The starting design is a nanobody modelled against an antibiotic biosynthesis monooxygenase family protein from Sphingomonadaceae. All structures and binding effects here are computed predictions, not measurements.

Target sequence: MIQELNIVHVDPKGLTEFENAFAKARELLLHCPGCLGAGLLRSIEVAGKYLVRVDWAELSDHVDRYPASAIAPQVRALLAPHIKAIDPGHFQQVAP

Starting nanobody: EVQLVESGGGLVQAGGSLRLSCVASGITISNSMMAWYRQPPGNERDWVATIILDLTSYADSVKGRFTVSRDNAKNTLYLQMNSLEPEDTATYYCWDESRFIWGQGTLVTVSS

Here is the predicted structure of the unmutated complex.
């Protein structure tokens, strides 16, 4: 299992809109083969800072299967308008 | 500020080759999930290829003809397009999937 963990920064004027857009994006992602889950964490310290989590069975599910799907452009259309900056990454659990 | 700038598009005859470049600034692309998309006239953007680290993937329509690569020292993403067909005519976009950033696009026209 690979976890995609992205620190994202969203315009503080549009937080509710972003959280609603993520809820819709999550519903789409859960229909993508190889997506095992998705979640959104809001920063306690910084308004507009979030952690976006997407769980993939394998890295190829994100790199190959997802971009080939009809889901990718829909998720992009939902989320891209809200995002000002991202610090992205893929992670593999090595310890509990 | 992150920017992606494509170049290398143009007019080419069917069967020909082109190499597209995408120069990145404000990020280091060696660790980014980078992609090429294309938008044929009057259509939506279609996925072409993705690269992350040493892993590459391709849309079925371009497998064996197109190769995505990067030069980390130049912070540049490439798309080598061989055996071009008229259906490859499109505006080609560099995309940072991890950061949701598009380049401006470069037009490729393949004539018969």
């Amino acid at each position: 299992m690979i976890q995609e963990l992205n620190i994202v920064h969203v315009d503080p004027k549009g937080l509710t809109e972003f959280e609603n857009a993520f809820a819709k994006a999550r519903e789409l992602l859960l229909h993508c083969p190889g997506c095992l889950g998705a979640g959104l964490l809001r920063s306690i310290e910084v308004a507009g800072k979030y952690l976006v989590r997407v769980d993939w069975a394998e890295l190829s599910d994100h790199v190959d299967r997802y971009p080939a799907s009809a889901i990718a452009p829909q998720v992009r259309a939902l989320l891209a308008p809200h995002i000002k900056a991202i610090d992205p990454g893929h992670f593999q659990q090595v310890a509990p | 500020e992150v920017q992606l700038v494509e170049s290398g598009g143009g007019l080419v005859q069917a069967g020909g080759s082109l190499r597209l470049s995408c120069v990145a600034s404000g990020i280091t692309i060696s660790n980014s999930m980078m992609a090429w998309y294309r938008q044929p006239p009057g259509n939506e953007r279609d996925w072409v290829a993705t690269i992350i680290l040493d892993l590459t993937s391709y849309a079925d329509s371009v497998k064996g003809r197109f190769t995505v690569s990067r030069d980390n020292a130049k912070n540049t993403l490439y798309l080598q397009m061989n055996s071009l067909e008229p259906e490859d005519t499109a505006t080609y976009y560099c995309w940072d999937e991890s950061r949701f950033i598009w380049g401006q696009g470069t037009l490729v026209t393949v004539s018969s």

Numbering is sequential along each chain, rather than following an antibody scheme. The binder's M33 (CDR1) and T50, I52, L55 and S57 (CDR2) meet a helical stretch of the target from L59 to D64. Framework W47 covers target P67 and A68, while binder Y37, W95 and W102 gather around target R76. In CDR3, S98 and R99 rest on target P88, and F100 lies against target L79, A80, I83 and I86.

Each trial makes substitutions in the template, meaning the best binder so far.

## Trial 1

Binder S57 hydrogen-bonds to the backbone of target V63 and packs against D64; E97 grazes target H62 and Y66. Is binding predicted to rise after S57G and E97S?

No, it falls sharply, with no reliable pose. Both substitutions trim polar side chains, and either could be responsible.

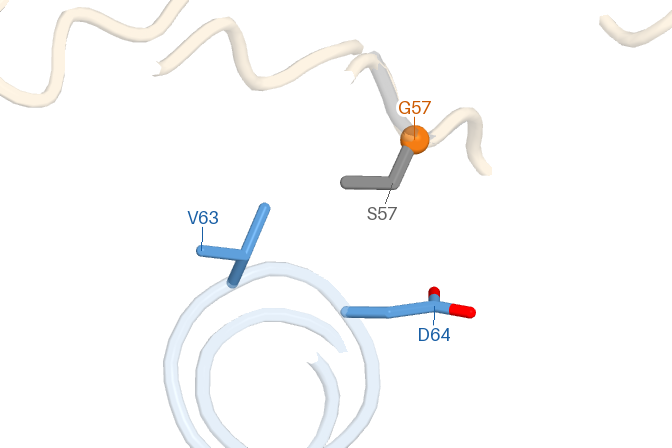
S57G is overlaid on the template's pose near target V63 and D64, with the old side chain gray, the new orange and target residues blue. Throughout, dashed lines are the polar contacts of just the one model drawn; only those that persist from model to model count as bonds in the text.

## Trial 2

Binder S57 still holds target V63 and D64, and Y58 brushes D64. Do S57G and Y58K do anything to predicted binding?

Yes, they strengthen it greatly, and this variant becomes the template. G57 only skims V63 and D64, but K58 makes a backbone hydrogen bond to D64. Binder W47 gains target D64 and L55 gains S60, while I52 loosens from V63. Glycine may let CDR2 settle differently, and lysine may suit the acidic neighbor. The serine's hydrogen bond appears dispensable.

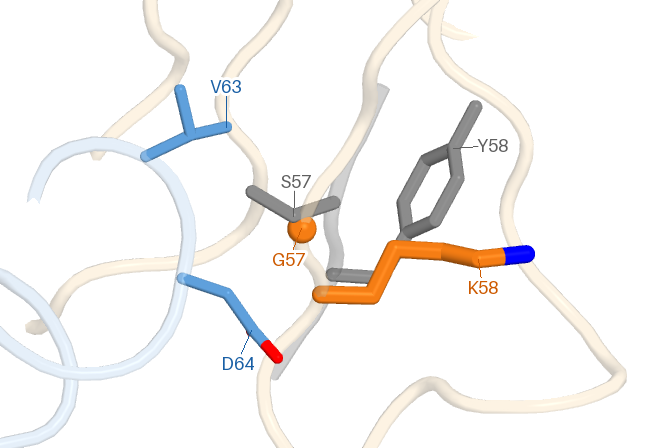
S57G and Y58K are shown with target V63 and D64.

## Trial 3

Binder M33 packs against target H62, V63 and H90, and L55 against L59, S60 and V63; G57 skims V63 and D64. Which way does predicted binding move with M33L, L55I and G57S?

Steeply downward, with no dependable pose. Altered branching or the restored serine might disturb the fit, but their effects cannot be separated.

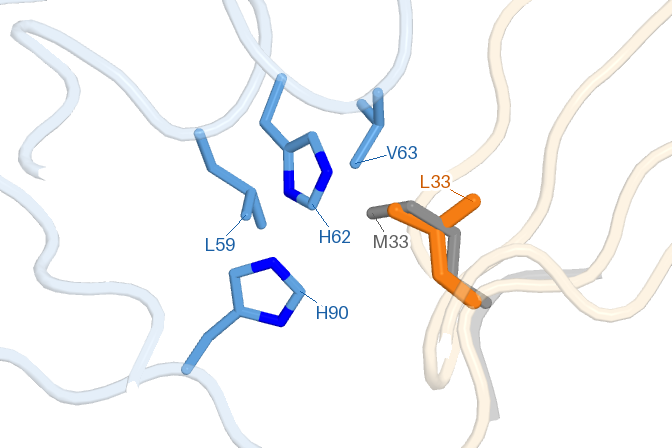
M33L is shown with target L59, H62, V63 and H90.

## Trial 4

Binder T50 sits on target V63, G57 skims V63 and D64, and F100 lies against L79, A80 and I83. What is the predicted net effect of T50P, G57P and F100Y?

A large loss, in a different pose. Neither proline keeps steady contact. Y100 now hydrogen-bonds to target E4 and N6 and packs against H62, P88, G89 and H90. The prolines may distort CDR2, and the added hydroxyl may suit the old nonpolar patch poorly.

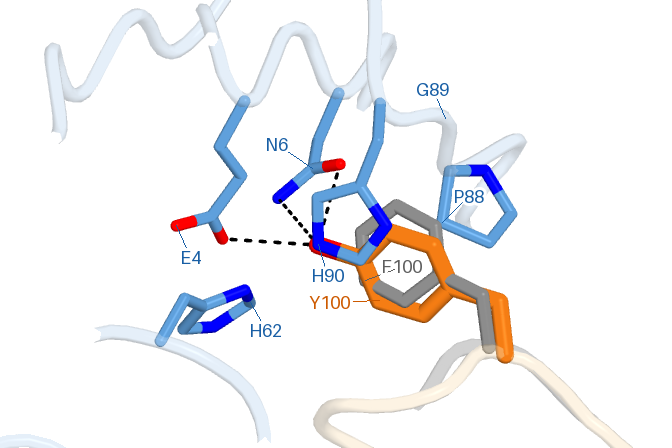
F100Y is shown with target E4, N6, H62, P88, G89 and H90, the old binder overlaid on the new pose.

## Trial 5

Binder T50 touches target V63, and R99 rests on P88. Is the predicted effect of T50V and R99L on affinity enhancing, neutral or detrimental?

Strongly detrimental, and no convincing pose emerges. Valine nearly matches threonine's shape, so the lost hydroxyl or the loss of arginine's charge and reach may matter.

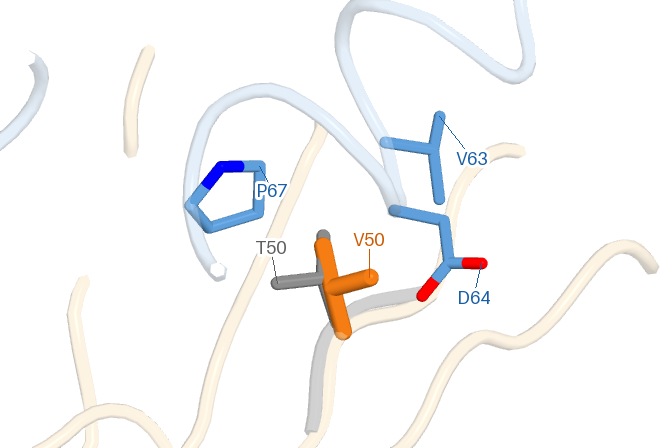
T50V is overlaid on the template's pose near target V63, D64 and P67.

## Trial 6

Binder G57 skims target V63 and D64, while S98 and R99 rest on P88. True or false: the G57N, S98R, R99W variant is predicted to outperform the template.

False, it falls far short and docks differently. N57 meets target K84, and both R98 and W99 move onto P67, with R98 hydrogen-bonding to its backbone. R98 also approaches target R76, where like charges probably repel.

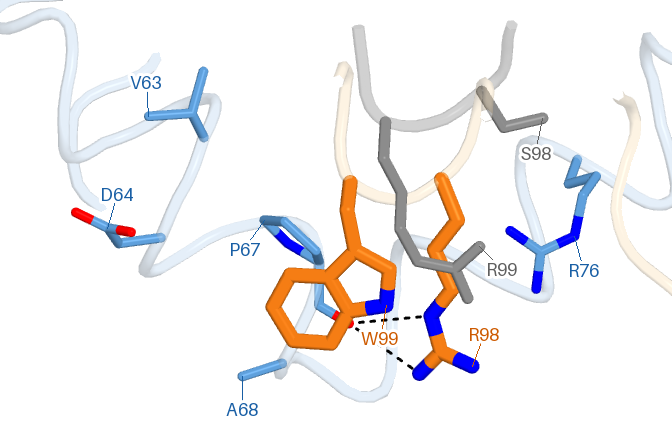
S98R and R99W are shown with target V63, D64, P67, A68 and R76, the old binder overlaid on the new pose.

## Trial 7

Binder M33 contacts target H62, V63 and H90, T56 grazes V63, and S98 rests on P88. Does predicted binding rise after M33L, T56H and S98Q?

Yes, it rises, giving a new template. Q98 hydrogen-bonds to target E4 and N6 and packs against H62, P88 and H90. L33 retains only H62, and H56 still just grazes V63. Binder F100 gains target R76, while L55 loses S60 and K58 its bond to D64. Glutamine's longer polar reach may outweigh these losses.

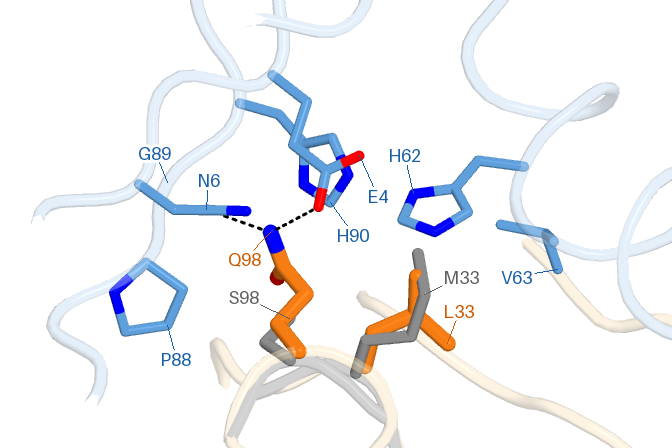
S98Q and M33L are shown with target E4, N6, H62, V63, P88, G89 and H90.

## Trial 8

Binder R99 rests on target P88, and F100 contacts R76, L79, A80, I83 and I86. Do R99H and F100A change predicted binding at all?

Yes, they weaken it severely, leaving no reliable pose. Alanine probably leaves the hydrophobic patch uncovered, though histidine may contribute too.

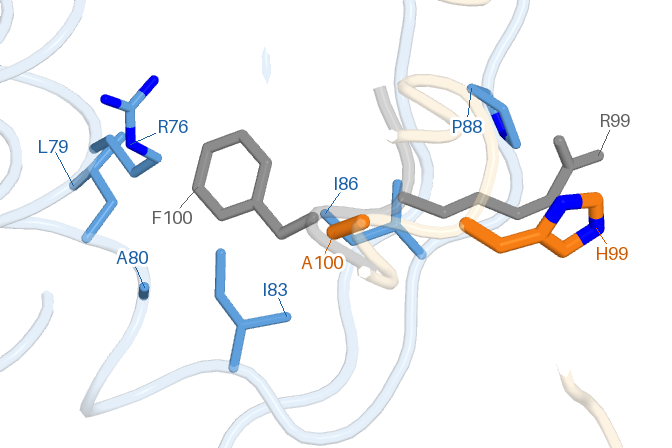
F100A and R99H are overlaid on the template's pose near target R76, L79, A80, I83, I86 and P88.

## Trial 9

Binder L33 touches target H62, and M34 has no steady contact. Q98 bonds to target E4 and N6 and packs against H62, P88 and H90. In which direction do L33M, M34L and Q98G move predicted binding?

Upward, and all three enter the template. M33 regains target V63 and H90, L34 stays off the interface, and G98 merely brushes I86 and P88. Binder F100 loses target L79. Methionine's flexible reach may compensate for glutamine's hydrogen bonds, which are evidently not essential.

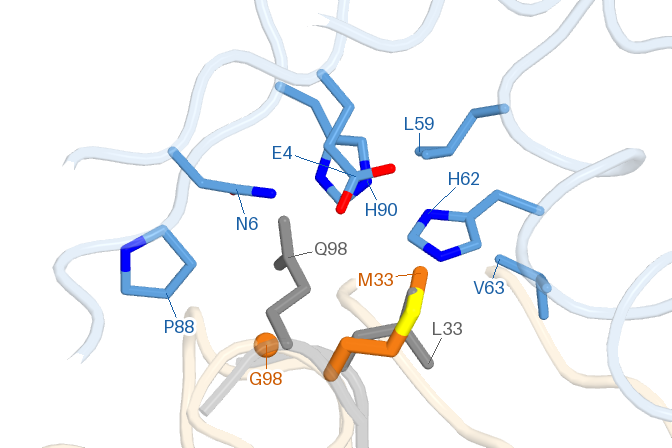
Q98G and L33M are shown with target E4, N6, L59, H62, V63, P88 and H90.

## Trial 10

Binder T50 sits on target V63, I52 grazes L59, V63 and H90, and F100 covers A80, I83 and I86. What net effect is expected from T50N, I52N and F100H?

A large loss of binding, without a credible pose. All three put more polar groups against mostly nonpolar surfaces, probably a poor trade for the water they displace.

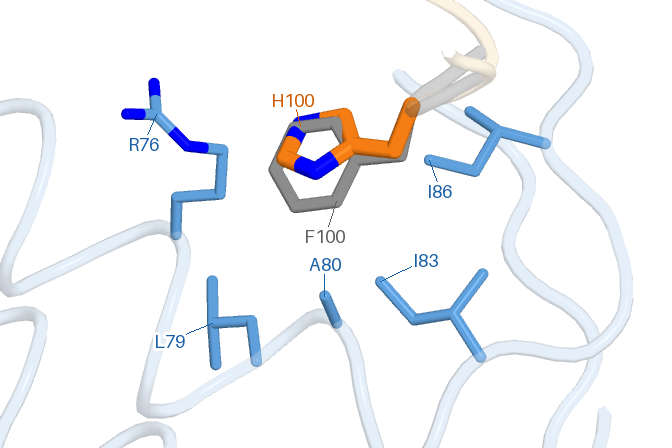
F100H is overlaid on the template's pose near target R76, L79, A80, I83 and I86.

## Trial 11

Binder L55 packs against target L59, and K58 brushes D64. Would you classify the predicted effect of L55Y and K58Y as enhancing, neutral or detrimental?

Detrimental. Y55 leaves L59 for target S60, V63 and D64, hydrogen-bonding to the last. Y58 has no steady contact, and binder M33 loses target H90. The new bond may not repay the lost leucine packing and the positive charge near D64.

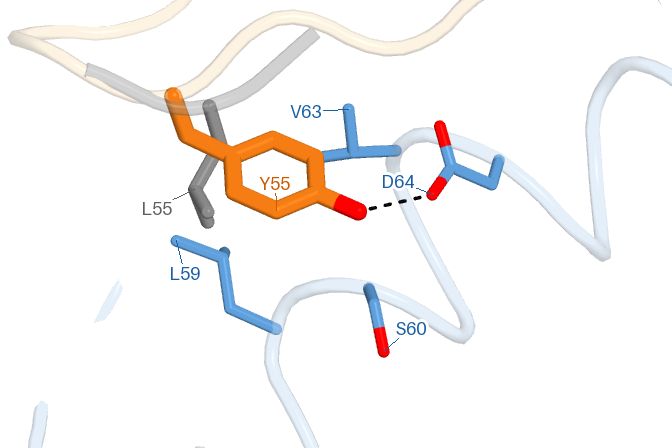
L55Y is shown with target L59, S60, V63 and D64.

## Trial 12

Binder M33 contacts target H62, V63 and H90; I52 grazes L59, V63 and H90, and E97 grazes H62 and Y66. True or false: M33R, I52T and E97Y are predicted to beat the template.

False, the variant does far worse and finds no trustworthy pose. Burying arginine's charge where methionine fits could be costly, as could tyrosine's bulk.

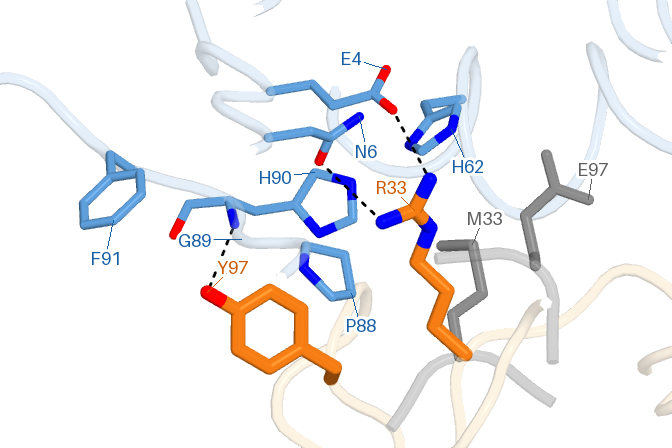
M33R and E97Y are shown with target E4, N6, H62, P88, G89, H90 and F91.

## Trial 13

Binder R99 rests on target P88, and F100 covers A80, I83 and I86. Is binding expected to rise after R99L and F100L?

No, it drops steeply, with no dependable pose. Leucine is hydrophobic but may not replace a broad, flat ring. R99L also appears in trial 5, so it remains a suspect.

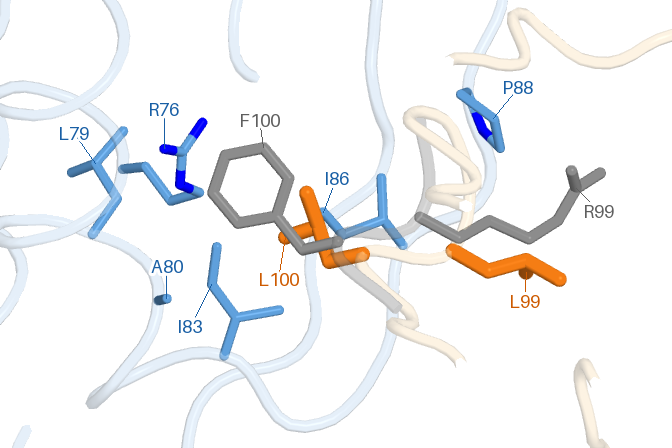
F100L and R99L are overlaid on the template's pose near target R76, L79, A80, I83, I86 and P88.

## Trial 14

Binder T50 touches target V63, and F100 covers A80, I83 and I86. Do T50V and F100L affect predicted binding?

Yes, they weaken it greatly, and no pose is convincing. Keeping R99 is therefore not enough, though the lost hydroxyl and the lost ring cannot be judged separately.

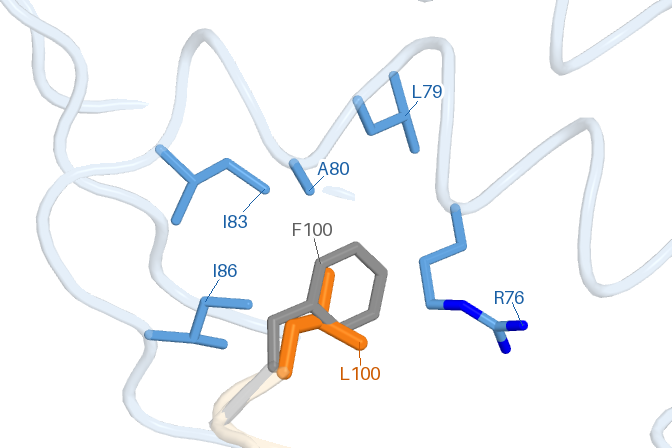
F100L is overlaid on the template's pose near target R76, L79, A80, I83 and I86.

## Trial 15

Binder M33 contacts target H62, V63 and H90, L55 touches L59, and G98 brushes I86 and P88. Where does predicted binding go with M33W, L55Y and G98N?

Sharply downward, with no reliable pose. All three add bulk, and rigid tryptophan may crowd the space that methionine bends into.

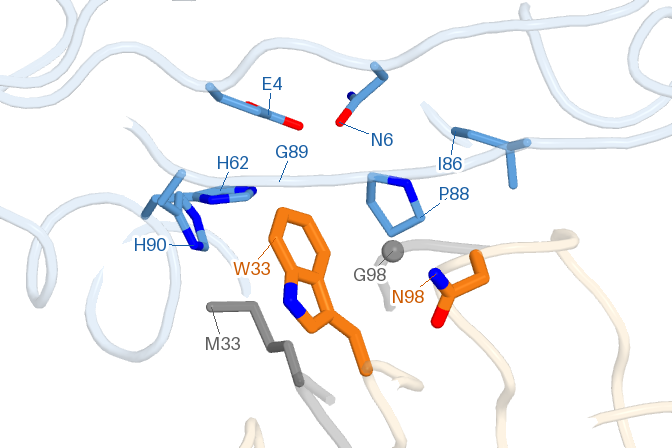
M33W and G98N are shown with target E4, N6, H62, I86, P88, G89 and H90.

## Trial 16

Binder T28 has no steady contact, I52 grazes target L59, V63 and H90, and G98 brushes I86 and P88. What is the predicted net effect of T28D, I52F and G98N?

A net loss. D28 stays off the interface, N98 packs against P88, and F52 settles onto L59, V63 and H90. Binder M33 loses V63 and H90, suggesting that the ring displaces an existing contact.

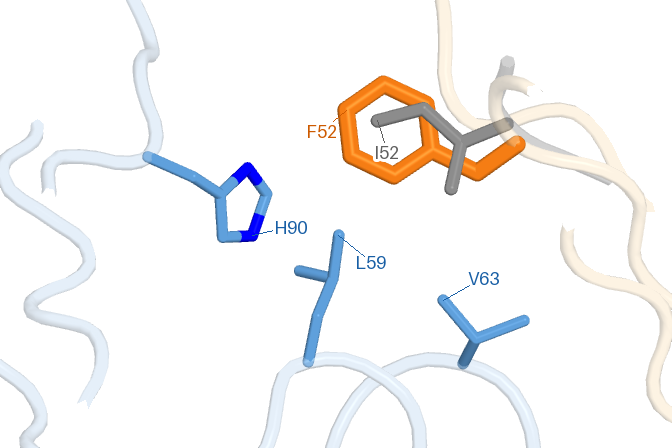
I52F is shown with target L59, V63 and H90.

## Trial 17

Binder M33 contacts target H62, V63 and H90, T50 touches V63, and G98 brushes I86 and P88. Are M33V, T50F and G98L predicted to be enhancing, neutral or detrimental?

Heavily detrimental, without a credible pose. Valine may fall short of methionine's partners, while phenylalanine may be too large beside V63.

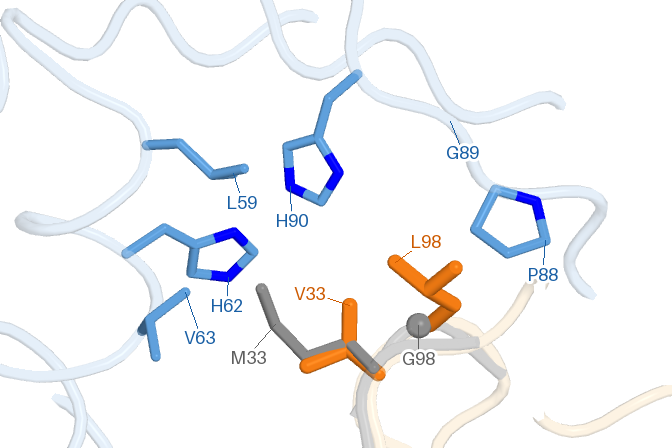
M33V and G98L are overlaid on the template's pose near target L59, H62, V63, P88, G89 and H90.

## Trial 18

Binder T50 touches target V63, E97 grazes H62 and Y66, and F100 covers A80, I83 and I86. True or false: the T50Y, E97S, F100V variant is expected to outperform the template.

False, it trails badly, and its pose is uncertain. Tyrosine may overfill one site while valine underfills another.

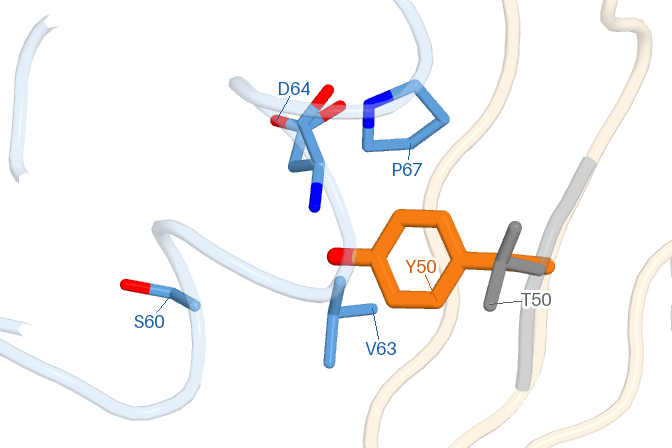
T50Y is overlaid on the template's pose near target S60, V63, D64 and P67.

## Trial 19

Binder K58 brushes target D64, E97 grazes H62 and Y66, and F100 covers A80, I83 and I86. Does predicted binding rise after K58R, E97D and F100I?

No, it falls far, with no dependable pose. Charge and hydrophobic character are preserved, so side-chain shape and length probably matter.

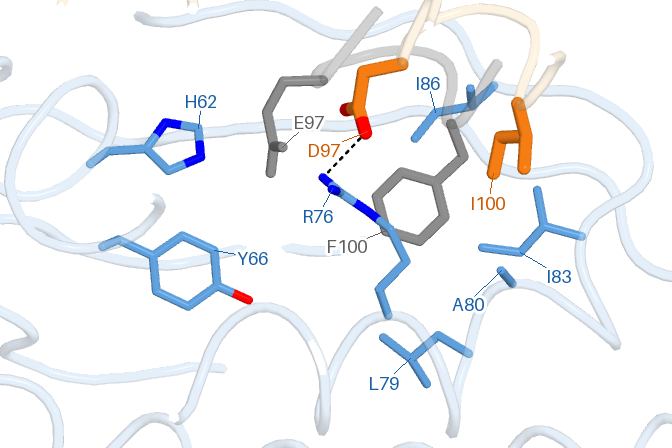
F100I and E97D are shown with target H62, Y66, R76, L79, A80, I83 and I86.

## What the target wants

The best design comes from trial 9 and carries M34L, T56H, S57G, Y58K and S98G relative to the start. It is predicted to bind far better than the starting nanobody, with a confidently modelled interface.

Final sequence: EVQLVESGGGLVQAGGSLRLSCVASGITISNSMLAWYRQPPGNERDWVATIILDLHGKADSVKGRFTVSRDNAKNTLYLQMNSLEPEDTATYYCWDEGRFIWGQGTLVTVSS

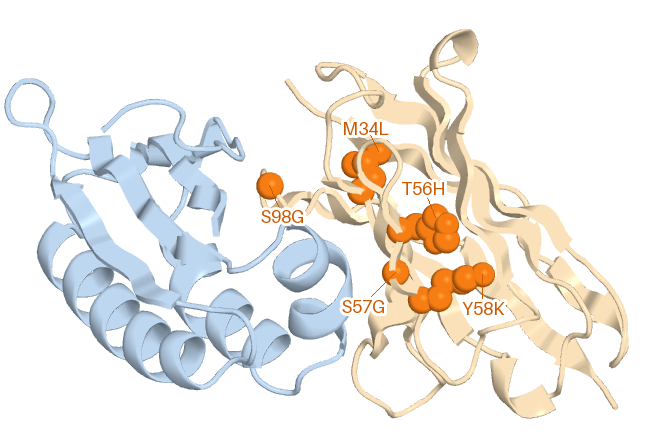
The final complex is shown with the target pale blue, the binder pale orange and side chains that differ from the start as orange spheres.

The predictions favor phenylalanine at binder position 100, against target A80, I83 and I86. Around the target's L59, H62 and V63, they favor flexible M33 (leucine is tolerated), small T50 and aliphatic L55. Binder W47 covers target D64, P67 and A68, W95 and W102 meet R76, and R99 rests on P88; the tryptophans are never varied. G57 with K58 is favored as a pair, and position 98 accommodates either glycine or glutamine.

The predictions disfavor replacing T50, E97, R99 or F100, even conservatively, although every such substitution comes with others and none is individually to blame. They also argue against extra aromatic bulk at binder positions 33, 50, 52 and 55, and against new positive charge near target R76. An added hydrogen bond or contact appears worthwhile only when the surrounding fit survives.